# Fitting a nanobody to a nucleotidyltransferase domain protein

A phenylalanine sits on a helix of this nucleotidyltransferase domain protein from Methanomassiliicoccaceae, in a site that also takes in several leucines, charged residues and a strand. A 120-residue nanobody was mutated against that surface. All structures and binding effects described here were predicted by computer rather than measured in a laboratory.

Target: MPSAKKKIYSIGELKEIVAPVAERYGVAKVYLFGSVARGDYDENSDYDFCIEPGRIQDLLALSGFFQDLRYAVGREIDLVDTKSLKPDFLNAVLSEGVIVYEE

Starting nanobody: EVQLAESGGGLVEPGGSLRLSCAASGRISSSDIMGWGRQAPGKQRELVATIQSDGSTEYVDSVKGRFTISRDNAKNTVYLQMNSLKPEDTAVYYCNAIDMKDGKLTGPSWGQGTQVTVSS

Modelled complex:
């Protein structure tokens, strides 16, 4: 059943929402990047997250984390890990990203 | 966007078997990770099995050896064969799709769910 989009949360609110999900899966670090991190988002924007996977070791766990995070924030998300980033994408995450969870 | 429709749920005695089907339509990528999750009463939804387009599968420990996920790429259909069912398997089962391209996950899409009840 599709759910209505929730508002874009503040960075502080996101930290509170992300923490229990990241802890449950043993994620080492979560960055928020993209338009929400830059502050130039609109009501149609998705969250962009990047992770250092920590204890996530397989695709089932990664998919589970992705789905639980999507459910927790109540909006569309994209998720990448640092191992998969092309150099210019990684550079963008490091320069524009906001750490929203760190173990 | 992908649309997912589950079927095959029902009431079964412990030790029995059911086969769930999930028909996918819409914008389906060959890079999609398909899967099955379940939500028992009062519990959070959990993924139990995933399958990639190349046929690679993964399962949570609680269903390994009892459940088998498979897909028919020509029909855009994913199946979950559930054997040796236990009362603990009682849940609404949801098919899902996650697109993964170049390490980036987008989605997920979920179906409406199908009830599985394992009861004596």

That phenylalanine, F66, lay against the nanobody's CDR3 loop, which also reached the target strand around L79. CDR1, CDR2 and the framework met target L59 and L60.

## N96→R/G107→D

In CDR3, N96 hydrogen-bonded to target Q67, while G107 grazed target F66, R70, E76 and I77. The mutant was predicted to bind far less avidly than the starting design, which was kept. No reliable pose emerged. Arginine may have been too long for the asparagine's place, but neither mutation was tested alone.

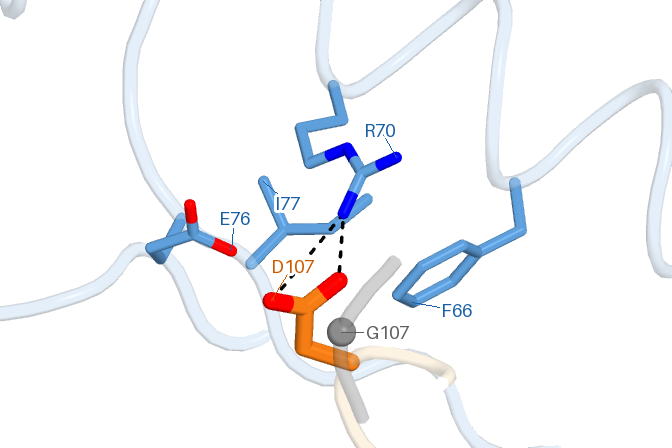
G107→D near target F66, R70, E76 and I77, with the old residue gray, the new one orange and the target's residues blue. Throughout, dashed lines are the polar contacts of just the one model drawn; the text goes by what most predictions agree on, which may be fewer bonds.

## I98→L/P108→I

Both CDR3 residues rested against target F66 and Q67, with I98 also reaching S63 and P108 reaching R70. After these mutations, the modelled binder held on more tightly, becoming the best design so far.

L98 kept only target S63, I108 kept F66 and R70, and framework Q44 gained a hydrogen bond to target D68. Replacing the rigid proline may have let the loop settle differently, though either mutation could have been responsible.

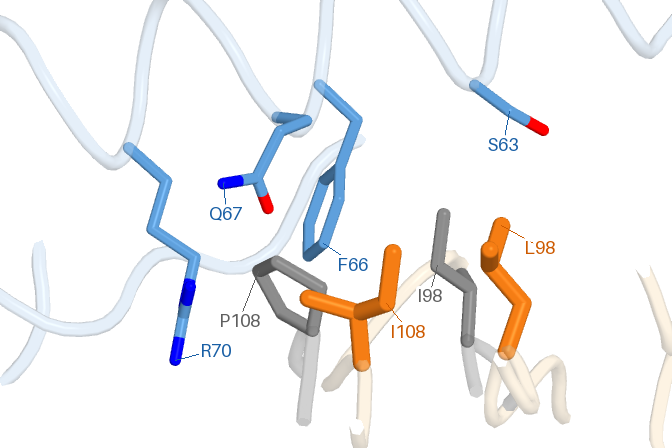
I98→L/P108→I beside target S63, F66, Q67 and R70.

## L105→R/T106→R

CDR3's L105 nestled against target L62, F66 and L79, sharing a backbone hydrogen bond with L79. Its neighbour T106 skimmed target F66 and E76 through D78. The binder carrying both arginines was predicted to fall far short of the best design so far. It had no dependable pose, perhaps because a charge is costly to bury among greasy side chains.

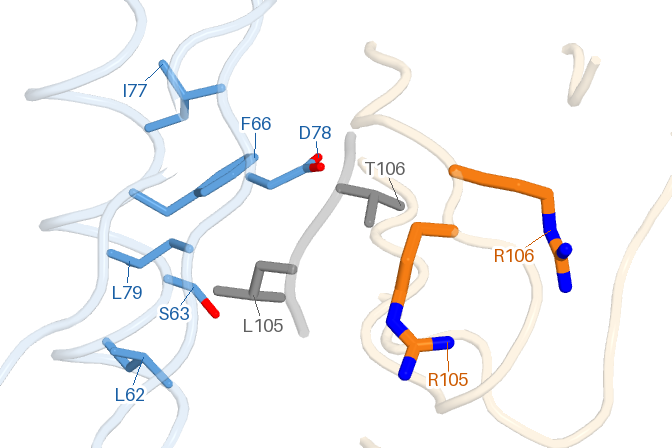
L105→R/T106→R laid onto the earlier design's pose, near target L62, F66, D78 and L79.

## L98→I/M100→Y

In CDR3, L98 leaned on target S63, and M100 only brushed target L59. Predicted binding improved, and this mutant became the best design so far.

Y100 lay against target L59 and L62, while the restored I98 hardly reached S63. Binder I108 gained contact with target S63 and traded packing against R70 for a backbone hydrogen bond. The tyrosine's broad ring plausibly covered the leucines better than methionine had, although its effect was not isolated.

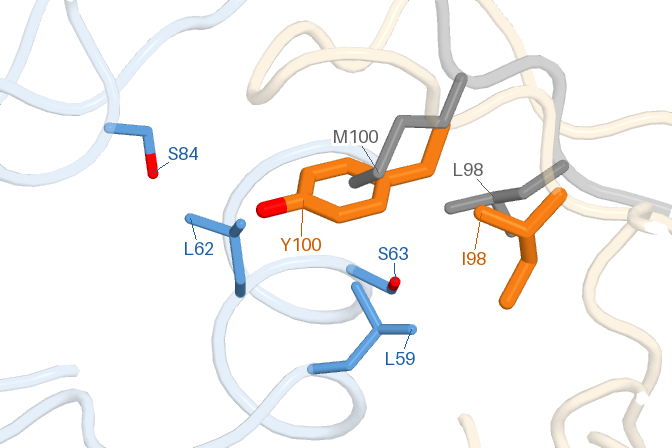
L98→I/M100→Y with target L59, L62, S63 and S84.

## L105→W/G107→E

Binder L105 sat against target L62, S63 and F66, and G107 lightly touched F66 and R70. With these mutations, the modelled complex seemed far more loosely bound, and both were dropped.

Yet W105 added contacts with target L59 and L79 and a hydrogen bond to S63. E107 formed a salt bridge with target R70, close to the like charge of E76. The bulky indole may have strained the fit, but the contacts did not explain so large a loss.

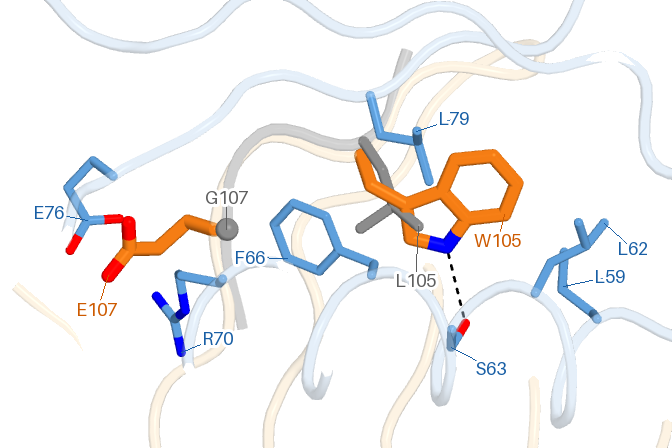
L105→W/G107→E among target L59, S63, F66, R70, E76 and L79.

## Y59→F/T106→I

CDR2's Y59 grazed target L60, while CDR3's T106 rested on target D78. This mutant was a weaker predicted binder than the best design so far. F59 stayed peripheral, and I106 largely lost the D78 contact. A polar threonine may have suited that acidic neighbour better than a hydrocarbon did.

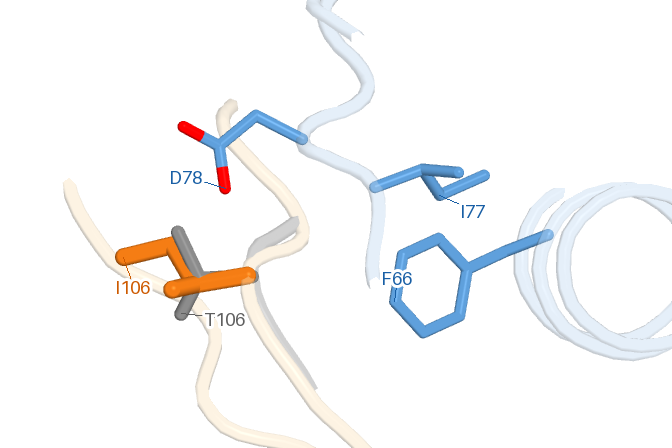
T106→I near target F66, I77 and D78.

## Q52→Y/E58→K

In CDR2, Q52 touched target L59, and E58 lay against target L60 and the similarly charged D58. The mutant was expected to bind less avidly than the best design so far.

Both new residues kept those partners, but binder Q44 lost its hydrogen bond to target D68, and binder T50 lost contact with target L60. Any relief of charge repulsion was apparently outweighed, perhaps by those shifts.

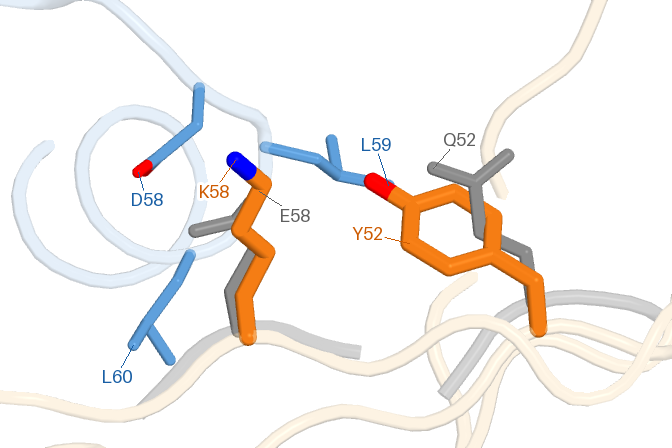
Q52→Y/E58→K beside target D58, L59 and L60.

## L105→I/G107→L

Binder L105 contacted target L62, S63 and F66, while G107 scarcely met F66 and R70. After the mutations, the modelled binder held on far more loosely than the best design so far.

I105 kept the backbone bond but shifted its packing from target L62 to L79, and L107 pressed against F66 and R70. A bulky hydrophobe at 107 may have displaced the loop.

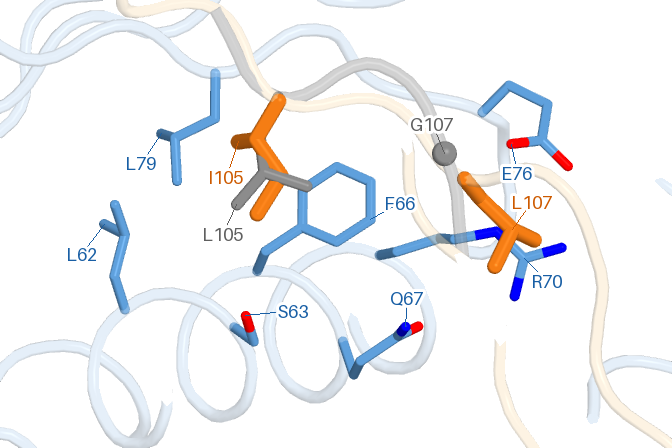
L105→I/G107→L with target L62, S63, F66, R70 and L79.

## D102→L/T106→V

In CDR3, D102 had no lasting target contact, and T106 lay on target D78. This binder was predicted to underperform the best design so far by a wide margin.

L102 found no partner, V106 only skimmed target D78, and hydrogen bonds from binder I108 and W110 to target R70 and Q67 disappeared. Valine resembles threonine without its hydroxyl, so the lost polar groups may have helped shape the loop.

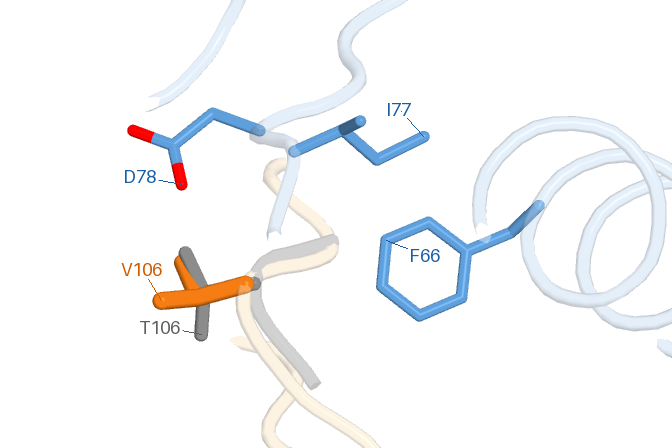
T106→V beside target F66, I77 and D78.

## Y59→S/I108→R

Binder Y59 brushed target L60, whereas I108 sat against target S63 and F66 and made a backbone hydrogen bond to R70. Predicted binding was severely impaired, and the mutant was set aside.

S59 remained marginal, and R108 had no stable contact. Binder I98 picked up target S63 and F66, but probably could not make up for the missing isoleucine.

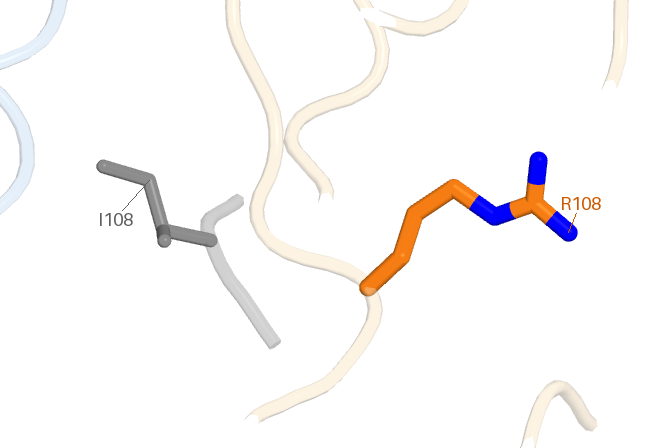
I108→R, with the old binder laid onto the new pose and no target residue close enough to draw.

## L105→D/G107→K

Binder L105 was tucked against target L62, S63 and F66, with G107 just reaching F66 and R70. With both positions charged, the computed complex seemed far more loosely bound than with the best design so far. No trustworthy pose was found. Aspartate probably suited the hydrophobic patch poorly, and lysine may have repelled target R70.

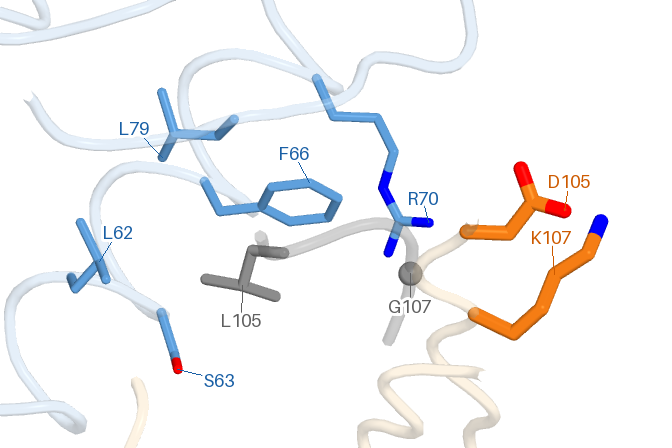
L105→D/G107→K laid onto the earlier design's pose, near target L62, F66, R70 and L79.

## Y59→W/L105→I

Binder Y59 skimmed target L60, and L105 met target L62, S63 and F66. The mutant was predicted to be about as effective as the best design so far, which stayed in place.

W59 remained peripheral, while I105 preserved the leucine's contacts and its backbone bond to target L79. Isoleucine thus looked tolerable, pointing to G107→L as the likelier problem in L105→I/G107→L.

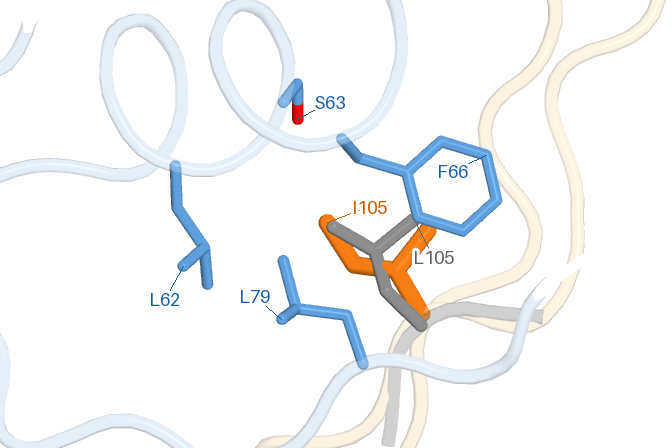
L105→I among target L62, S63, F66 and L79.

## Q52→L/G107→D

Binder Q52 rested on target L59, and G107 grazed target F66 and R70. This mutant was predicted to bind more avidly and became the best design so far.

L52 gave target L59 a hydrophobic partner, and D107 formed a salt bridge with target R70 despite nearby E76. Either could have helped. The result also cast suspicion on the arginine in N96→R/G107→D, although the surrounding loop had since changed.

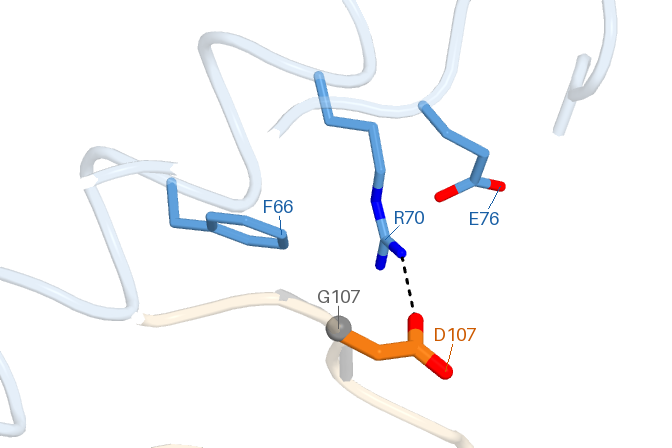
G107→D beside target F66, R70 and E76.

## Y59→V/L105→F

Binder Y59 hardly touched target L60, while L105 fitted against target L62, S63 and F66. After these mutations, the modelled binder gripped far more loosely than the best design so far.

V59 stayed marginal. F105 added target L59 and L79, but binder E58 lost the hydrogen bonds it had by then formed to the backbone of target L59 and L60. The ring may have nudged the partners out of alignment.

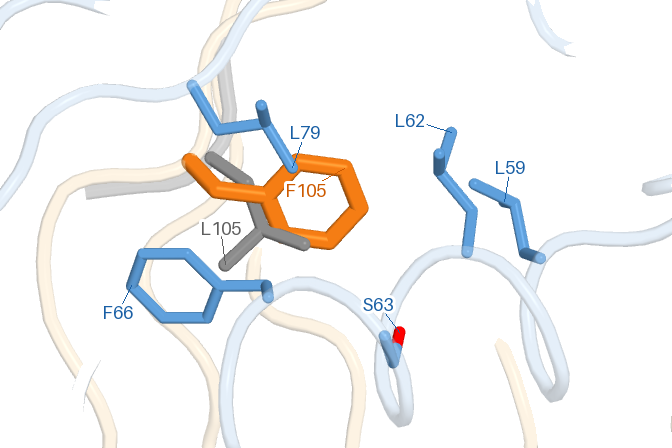
L105→F with target L59, L62, S63, F66 and L79.

## L105→Y/T106→D

Binder L105 lay on target L62, S63 and F66, and T106 brushed F66, I77 and D78. The binder carrying this pair was predicted to trail far behind the best design so far.

Y105 hydrogen-bonded to target S63, but binder E58 again lost its backbone partners, and D106 put a negative charge beside target D78. Crowding and repulsion may both have contributed.

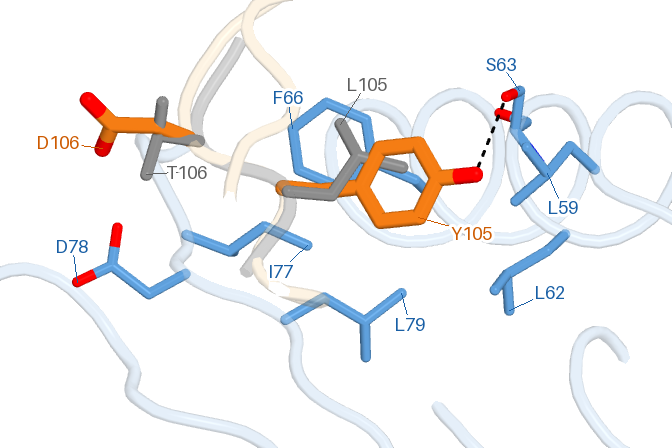
L105→Y/T106→D near target L62, S63, F66, D78 and L79.

## E58→M/I98→L

Binder E58 contacted target D58, L59 and L60, hydrogen-bonding to both leucines' backbones, while I98 grazed target S63. Computed binding was greatly impaired, and neither mutation was kept.

M58 retained the packing without the hydrogen bonds, and L98 met target S63, F66 and Q67. Since leucine at 98 had appeared in an earlier improvement, losing the glutamate's bonds was the likelier cause.

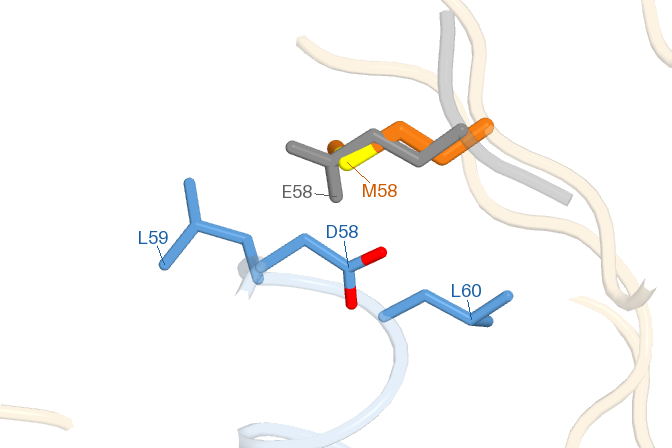
E58→M beside target D58, L59 and L60.

## What the predictions favored

The best design overall carried Q52→L/M100→Y/G107→D/P108→I. It was predicted to bind far better than the start, with a confidently modelled interface.

Final nanobody: EVQLAESGGGLVEPGGSLRLSCAASGRISSSDIMGWGRQAPGKQRELVATILSDGSTEYVDSVKGRFTISRDNAKNTVYLQMNSLKPEDTAVYYCNAIDYKDGKLTDISWGQGTQVTVSS

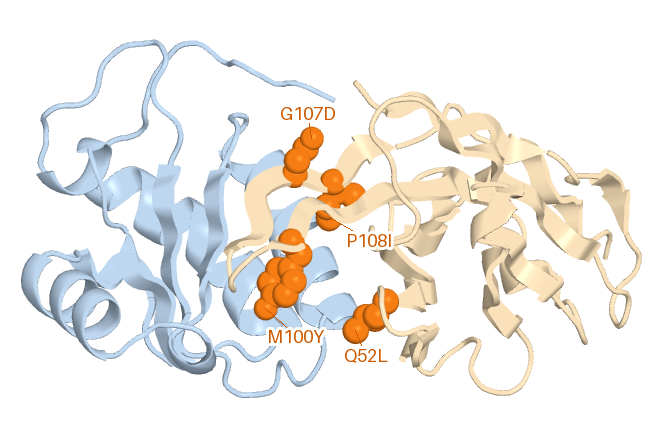
The final complex, with the target pale blue, the binder pale orange and side chains that differ from the start as orange spheres.

Because mutations came in pairs, single-position preferences remained inferences. The predictions favored medium-sized aliphatic side chains around target F66: leucine or isoleucine at binder position 105, its backbone bonded to target L79, and isoleucine at 108. Over target L59, they favored leucine at 52 and tyrosine at 100, while framework L47 and V60 covered target L60.

Polar anchors surrounded this core. Binder E58 bonded to the target backbone, D107 and K104 formed salt bridges with target R70 and D78 respectively, and W110 bonded to target Q67.

The predictions disfavored mutants with aromatic or charged residues at binder position 105, arginine at 96 or 108, longer side chains than aspartate at 107, or replacements for E58 or T106. Extra contacts often accompanied weaker predicted binding, so the favored binder had side chains sized to the hydrophobic patch and kept its polar anchors intact.